# Fitting a nanobody to a ribulose-bisphosphate carboxylase surface

A methionine projects from a helix of the target, an Ochrophyta protein annotated as ribulose-bisphosphate carboxylase, offering a nonpolar side chain among charged neighbours. The sequence used here may be a single domain of that protein.

Target sequence: MPLVKLFAQKTLSKPINLSSLQSKLCAIWNTKPNTTKLILTRVDDWTDESFQEDVYVDIRAYGKPERTREMVLDGMNKVQDAFKTEGLIANVRLETYEGERYFHVPPKET

The binder is a nanobody (VHH) of 118 residues.

Starting sequence: QVKLEESGGGLVQAGGSLRLSCAASGSLDNIYAMGWFRQAPGKEREFVADITIKDDKTYYADSVKGRFTIYRDNYKNTVYLQMNSLKPEDTAVYYCNAAGLFTRDDYWGQGTQVTVSS

This is the structural model for those sequences.
Amino acid sequence: MPLVKLFAQKTLSKPINLSSLQSKLCAIWNTKPNTTKLILTRVDDWTDESFQEDVYVDIRAYGKPERTREMVLDGMNKVQDAFKTEGLIANVRLETYEGERYFHVPPKET
Amino acid sequence: QVKLEESGGGLVQAGGSLRLSCAASGSLDNIYAMGWFRQAPGKEREFVADITIKDDKTYYADSVKGRFTIYRDNYKNTVYLQMNSLKPEDTAVYYCNAAGLFTRDDYWGQGTQVTVSS
Repeated sequence: MPLVKLFAQKTLSKPINLSSLQSKLCAIWNTKPNTTKLILTRVDDWTDESFQEDVYVDIRAYGKPERTREMVLDGMNKVQDAFKTEGLIANVRLETYEGERYFHVPPKET
Repeated sequence: QVKLEESGGGLVQAGGSLRLSCAASGSLDNIYAMGWFRQAPGKEREFVADITIKDDKTYYADSVKGRFTIYRDNYKNTVYLQMNSLKPEDTAVYYCNAAGLFTRDDYWGQGTQVTVSS
């Protein structure tokens, strides 16, 4: 399940609809809703490399050699377009991990 | 579950053509792209071509650009690889692949042998 971290300055007045964005992202990689986790963090400031972005988007996902660089970049462009349809200029970055280096301990049920 | 059935491999002379077919059965939910990989004896499996399910965008390995064409049958979950101007170095077992963009496990066909004689 991809993790999508969204960072936006507290001064951003544009709305950010996490449910709508989640649905659009799941549609991009052809998965059911709720198969992508989005976390929004509002920050006081950030170091400024560009004044043109509304949100910084940091994606962590499973990767492997069979997914070409071009295919992954195309998916990232589609993510940027999804934010654009929500009125948001997105700076999108992705890092991938291999299965052997991914660990998860789910919450314990009581 | 997706199951992939390949066909169309065989023996062909250099400069010849073949068309591979891959029929998918089952749901394509969680599948971003279908495509082809190949493995020659003693070599690692290598990417050949992909096509995305939602918008039919195509991607090719440099070694096959201009010679191979990947396309889909819009009414059947079938992907084709048209291979033209075949070379002896194209000799390999060709595998159909169906993959999610970020899923751990892919679906693979059984493989079909392509042999290009000089």

Every statement about binding comes from a prediction, and the structures are likewise computed rather than measured. Residues are numbered sequentially along each chain, without an antibody numbering scheme.

In the starting model, target M71 is surrounded by binder Y32 and A33 from the first binding loop, CDR1, and D50 and Y59 from CDR2. The CDR1 backbone hydrogen-bonds to target N30, while CDR3 reaches target W29, A61 and L94 and runs past K64, E66 and R67. Each variant is made from the best design so far, the incumbent, and compared with it. Changes carry forward only when a variant becomes the incumbent.

## CDR1 and its neighbouring loops

Y32→L + A33→D, in CDR1, is predicted to weaken binding greatly. Both original residues rest against target M71, and the tyrosine also meets target I28 and hydrogen-bonds to K78. The variant cannot be placed reliably on the target. Losing the hydroxyl or putting a charge beside methionine could each be responsible.

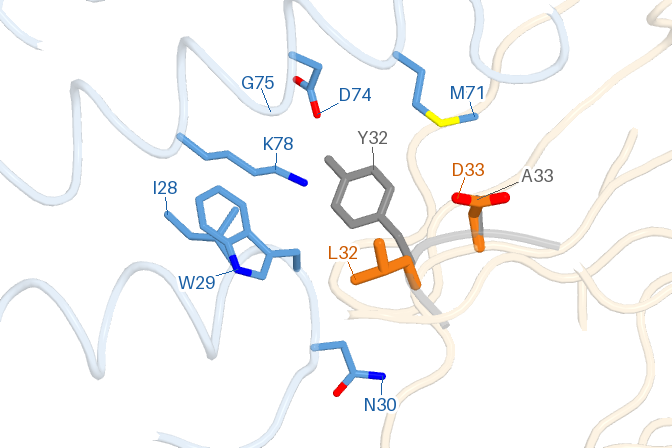
Y32→L + A33→D overlaid on the earlier pose near target I28, M71 and K78, with old side chains gray, new ones orange and target residues blue. The close-ups each come from a single predicted structure, whose polar contacts are dashed; a bond that most other predictions lack is treated as absent in the text.

N30→I + K57→G is predicted to be very harmful. Binder N30 in CDR1 pairs backbone to backbone with the target's own N30 and touches T31, while binder K57 in CDR2 forms a salt bridge with target D74. No dependable complex emerges, so the two effects cannot be separated.

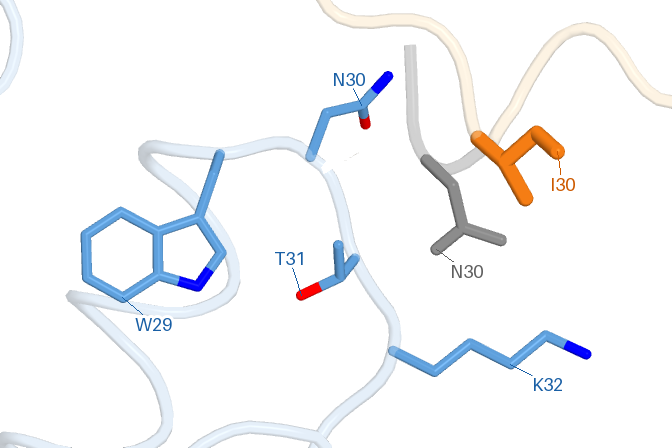
N30→I on the earlier pose, beside target W29, N30, T31 and K32.

In CDR3, T103→M is predicted to weaken binding sharply. The threonine only grazes target Y62, K64 and R67, yet with methionine the nanobody finds no convincing position. Such light contacts do not explain the loss.

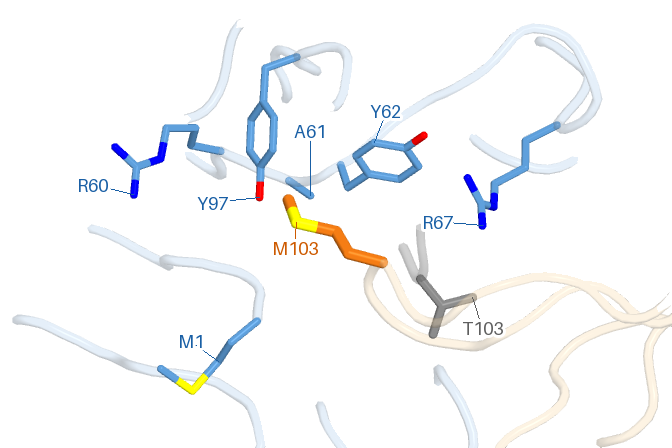
T103→M on the earlier pose, near target A61, Y62 and R67.

L101→Q + D106→W, also in CDR3, is predicted to do severe harm. Binder L101 lies against target W29 and bonds through its backbone to R67; binder D106 pairs with target K64, close to the like-charged E66. The variant's placement is uncertain. A polar amide may suit the tryptophan poorly, or the new indole may be too bulky for its charged surroundings.

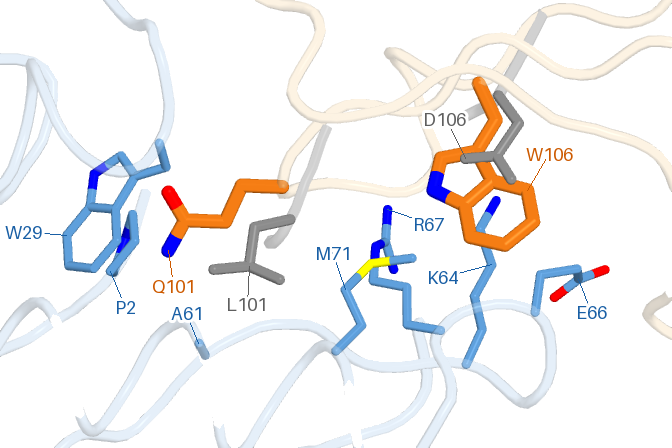
L101→Q + D106→W on the earlier pose, with target W29, K64, E66 and R67.

Back in CDR1, D29→Y is predicted to be strongly harmful. The aspartate makes only glancing contact with target N30 and K32, and the tyrosine variant has no trustworthy pose. Attraction between the acid and the lysine may matter even without close packing.

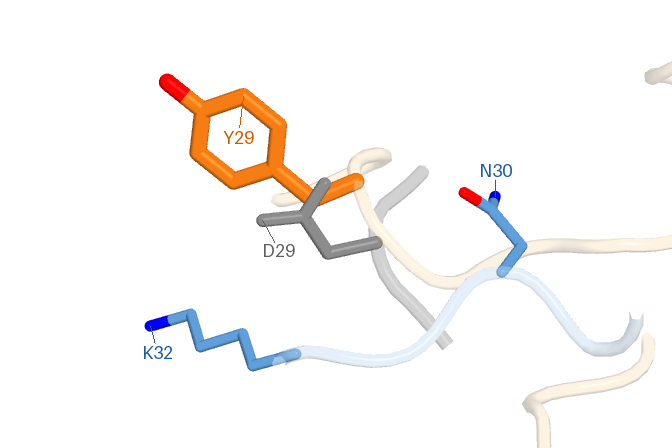
D29→Y on the earlier pose, next to target N30 and K32.

D29→I is likewise predicted to weaken binding greatly. The faint contacts with target N30 and K32 again give way to an unresolved complex. Since aromatic and aliphatic replacements fare alike, the position may need aspartate's charge or its influence on loop shape. The starting design remains the incumbent.

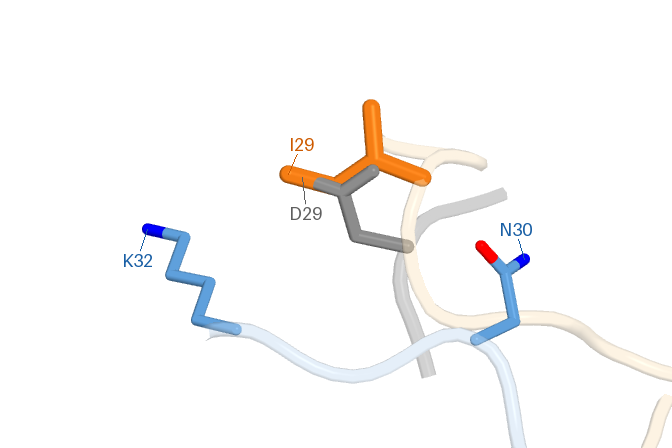
D29→I on the earlier pose, next to target N30 and K32.

## CDR3 along target Y62 to R67

R104→K is predicted to strengthen binding. Lysine lies against target Y62 just as arginine does, and elsewhere binder N30 loses its contact with target T31. The slimmer cation may fit more easily, though the contacts give no clear reason. This variant becomes the incumbent.

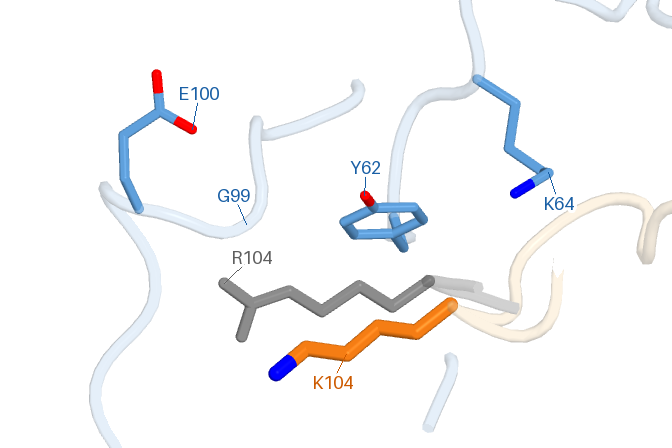
R104→K beside target Y62, K64, G99 and E100.

A99→P is predicted to be very harmful. The alanine merely brushes target K64 and R67, and the proline variant cannot be positioned with confidence. Proline restricts the backbone and removes an amide hydrogen, so it may distort the CDR3 residues that follow.

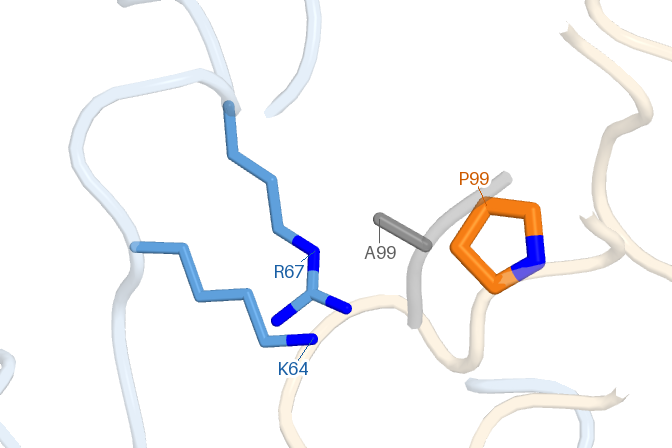
A99→P near target K64 and R67.

A99→W + F102→L is predicted to weaken binding. The tryptophan reaches further than alanine, pressing against target K64, R67 and M71. Leucine keeps the phenylalanine's contacts with target P2, W29, A61 and L94 and adds a backbone hydrogen bond to Y62. Other contacts appear, including a salt bridge from binder D106 to target R67, but binder Y32 and A33 lose target M71, and Y32 also loses target W29. The indole may be displacing CDR1, although neither change is tested alone.

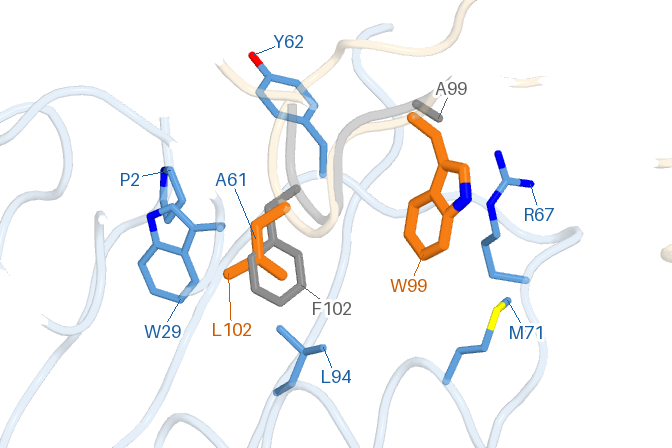
A99→W + F102→L among target W29, A61, R67, M71 and L94.

## The charged rim and the patch at target W29

Y59→L + K104→R is predicted to weaken binding severely. Binder Y59 in CDR2 lies across target E70, M71 and D74 and hydrogen-bonds to D74, which a leucine side chain cannot do. The second change restores the less favoured arginine at the position facing target Y62. With no reliable model of the variant, the tyrosine's share of the loss is uncertain.

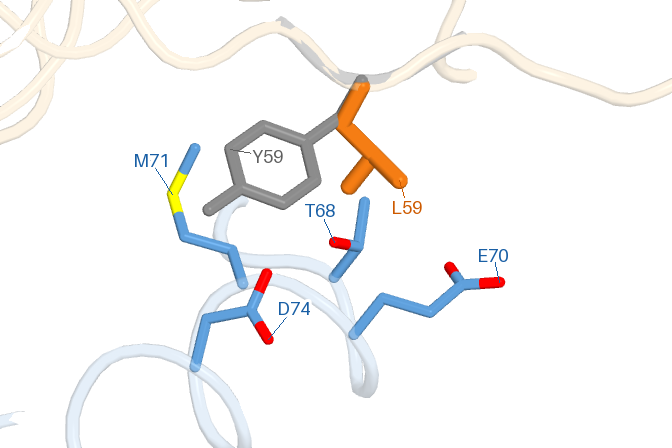
Y59→L on the earlier pose, with target T68, E70, M71 and D74.

D55→E + D106→S is predicted to be helpful. In CDR2, glutamate preserves the salt bridge to target K78. In CDR3, the aspartate touches target K64 but sits near the negative E66, whereas serine hydrogen-bonds to E66. Trading repulsion for a hydrogen bond is a plausible explanation, though the longer acid at position 55 may contribute. Both changes join K104 in the incumbent.

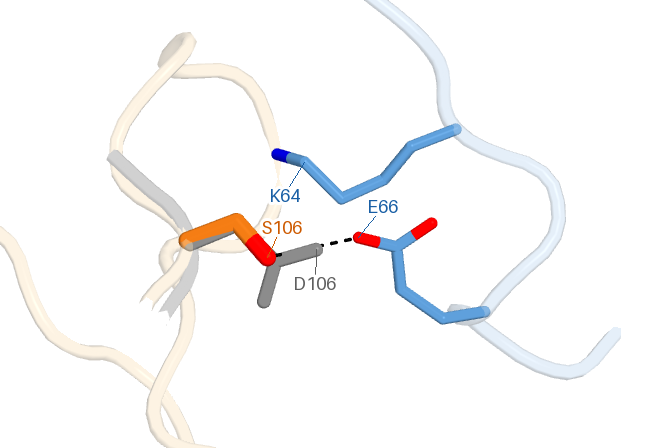
D106→S beside target K64 and E66.

L28→S + F102→Y is predicted to be highly harmful. Binder L28 in CDR1 bonds through its backbone to target N30, and binder F102 nestles among target W29, A61 and L94. The variant has no settled pose. A hydroxyl may be unwelcome in that nonpolar patch, or serine may support CDR1 less well.

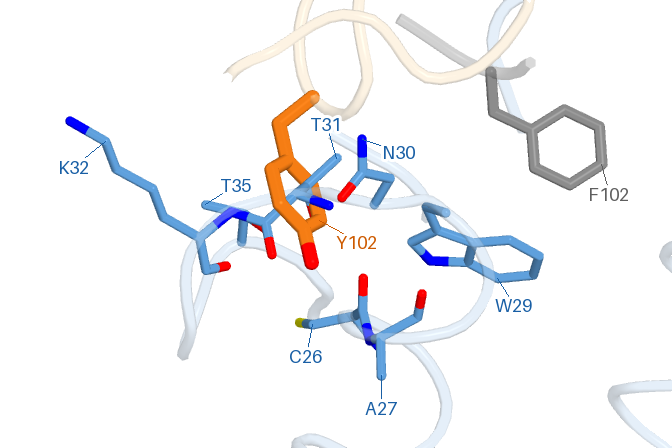
F102→Y on the earlier pose, with target C26, W29, N30 and T35.

K57→E + A99→Y is predicted to weaken binding greatly. Reversing the charge at binder position 57 replaces the salt bridge to target D74 with a like-charge encounter, despite a new bridge to K78. The tyrosine, unlike alanine, packs against target E66, R67 and M71. Neighbouring contacts shift: binder T52 gains target M71, but binder D50 loses its bridge to target R67 and binder Y32 leaves target W29. Repulsion, crowding or both may outweigh the added contacts.

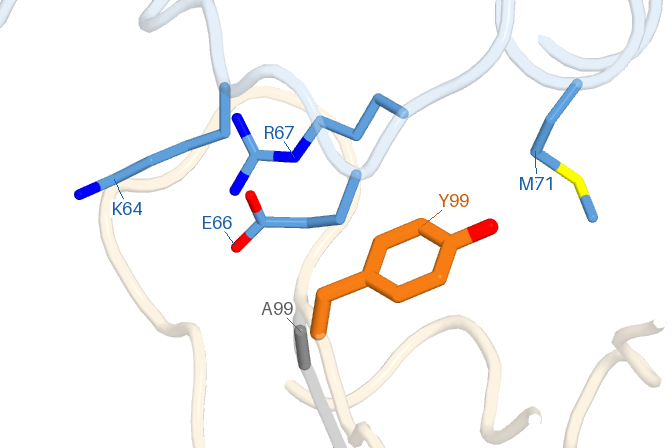
A99→Y among target K64, E66, R67 and M71.

## The loops around target M71 and N30

D50→N + E55→L, in CDR2, is predicted to be harmless, with no gain. The salt bridges to target R67 and K78 disappear, and leucine scarcely reaches K78. However, the asparagine stays against target M71 and hydrogen-bonds to the backbone of E66, while binder A33 and N97 gain contacts with target R67 and E66, respectively. These exchanges may roughly cancel, and the incumbent stands.

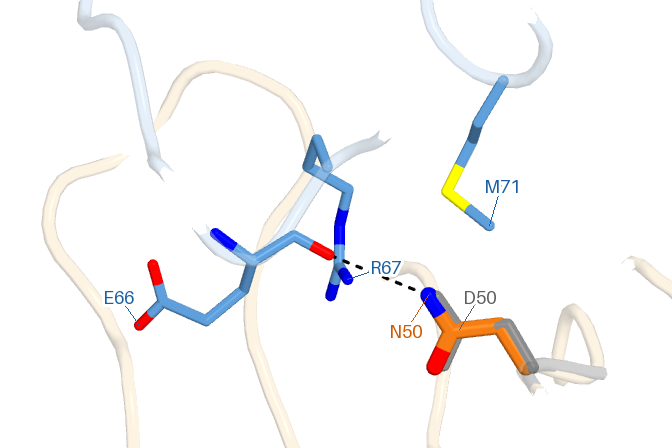
D50→N near target E66, R67 and M71.

I31→S + Y32→T is predicted to do great harm. In the incumbent, the backbone of binder I31 bonds to target N30, and binder Y32 touches target W29 and M71 while hydrogen-bonding to K78. No credible complex is found for the variant. Threonine probably cannot span the tyrosine's contacts, and losing isoleucine may also loosen CDR1.

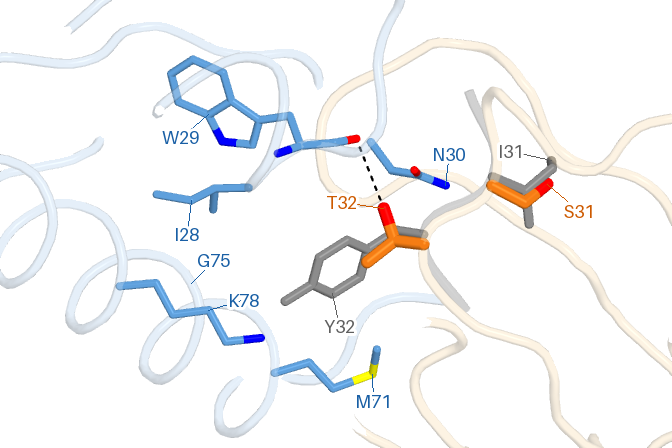
I31→S + Y32→T with target W29, N30, M71 and K78.

L28→I + F102→Y is predicted to weaken binding sharply. The backbone bond to target N30 and the ring's contacts with target W29, A61 and L94 are again at stake, and again the pose is unresolved. A similar loss with a milder change at position 28 casts suspicion on the tyrosine, without isolating it.

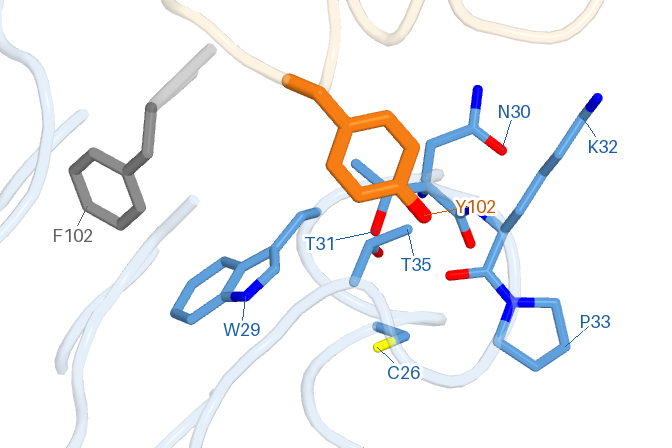
F102→Y on the earlier pose, with target W29, T31, P33 and T35.

D56→G is predicted to leave binding about the same. Neither residue at this CDR2 position keeps a lasting contact with the target, which probably explains the tolerance. The incumbent is unchanged.

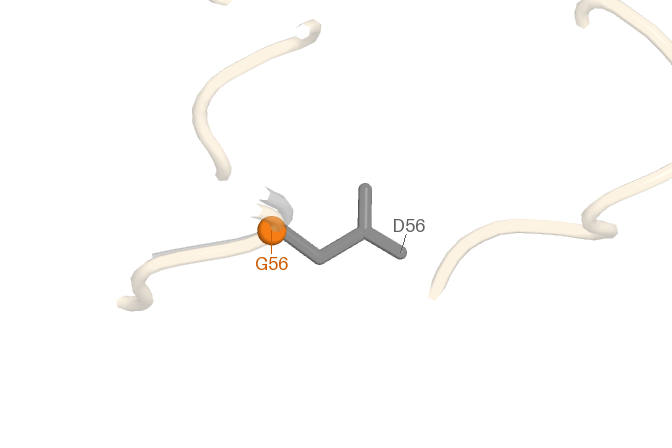
D56→G, with no target residue close enough to be drawn.

Next to it, K57→S is predicted to be harmless. Serine gives up the salt bridge to target D74 and finds no stable partner. The bridge therefore appears dispensable, perhaps because water competes well for charges at an interface's edge. The incumbent keeps its lysine.

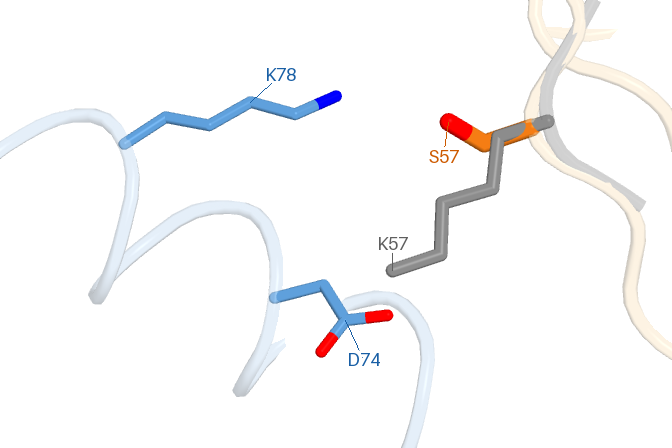
K57→S near target D74 and K78.

N30→G + D56→G is predicted to strengthen binding. Binder G30 retains the backbone pairing with target N30, position 56 still has no lasting contact, and binder Y32 loses its contact with target W29. Because D56→G alone is neutral, the gain probably depends on N30→G, by itself or in combination. The contacts do not show why, but glycine may let CDR1 adopt its bound shape with less strain. Both changes are kept.

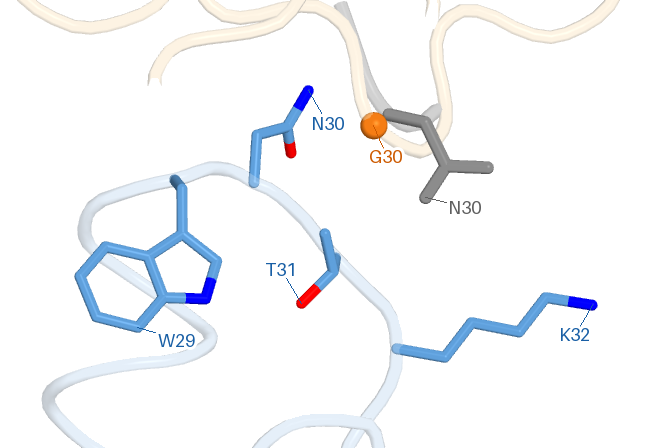
N30→G beside target W29, N30, T31 and K32.

## The whole interface

The best design carries N30→G + D55→E + D56→G + R104→K + D106→S. It is predicted to bind far better than the starting design, and its interface is modelled with moderate confidence.

Final sequence: QVKLEESGGGLVQAGGSLRLSCAASGSLDGIYAMGWFRQAPGKEREFVADITIKEGKTYYADSVKGRFTIYRDNYKNTVYLQMNSLKPEDTAVYYCNAAGLFTKDSYWGQGTQVTVSS

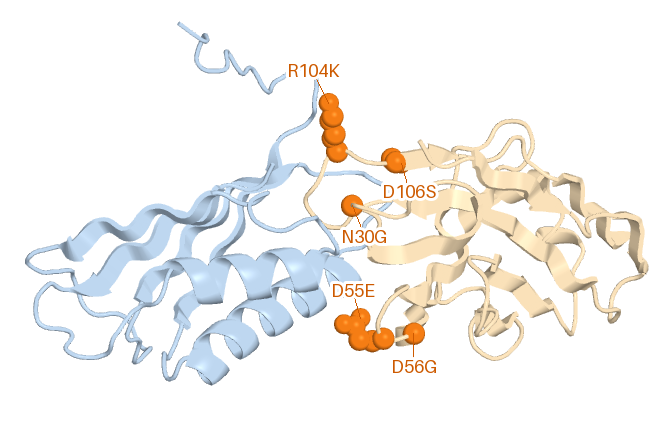
The final complex, with the target pale blue, the binder pale orange and side chains that differ from the start as orange spheres.

The predictions favour a binder that covers target M71 with tyrosines at positions 32 and 59, hydrogen-bonded to target K78 and D74, and a small alanine at 33. They also favour keeping nonpolar L101 and F102 against the target's W29 patch. These preferences rest on modelled contacts and paired changes, so each is tentative.

Target N30 is held largely by the CDR1 backbone, where the favoured arrangement has hydrophobic residues at 28 and 31, glycine at 30 and aspartate at 29, which bridges to target K32 in the final model. Along the rim, the predictions favour binder K104 against target Y62, and a neutral S106 beside target E66 together with binder E55 facing target K78. Binder position 56 tolerates glycine, and 57 tolerates serine.

The changes to avoid are hydrophobic replacements for binder D29, proline at 99 and methionine at 103. With less certainty, the predictions also argue against large aromatics at 99, tyrosine at 102 and an acid at 57 facing target D74.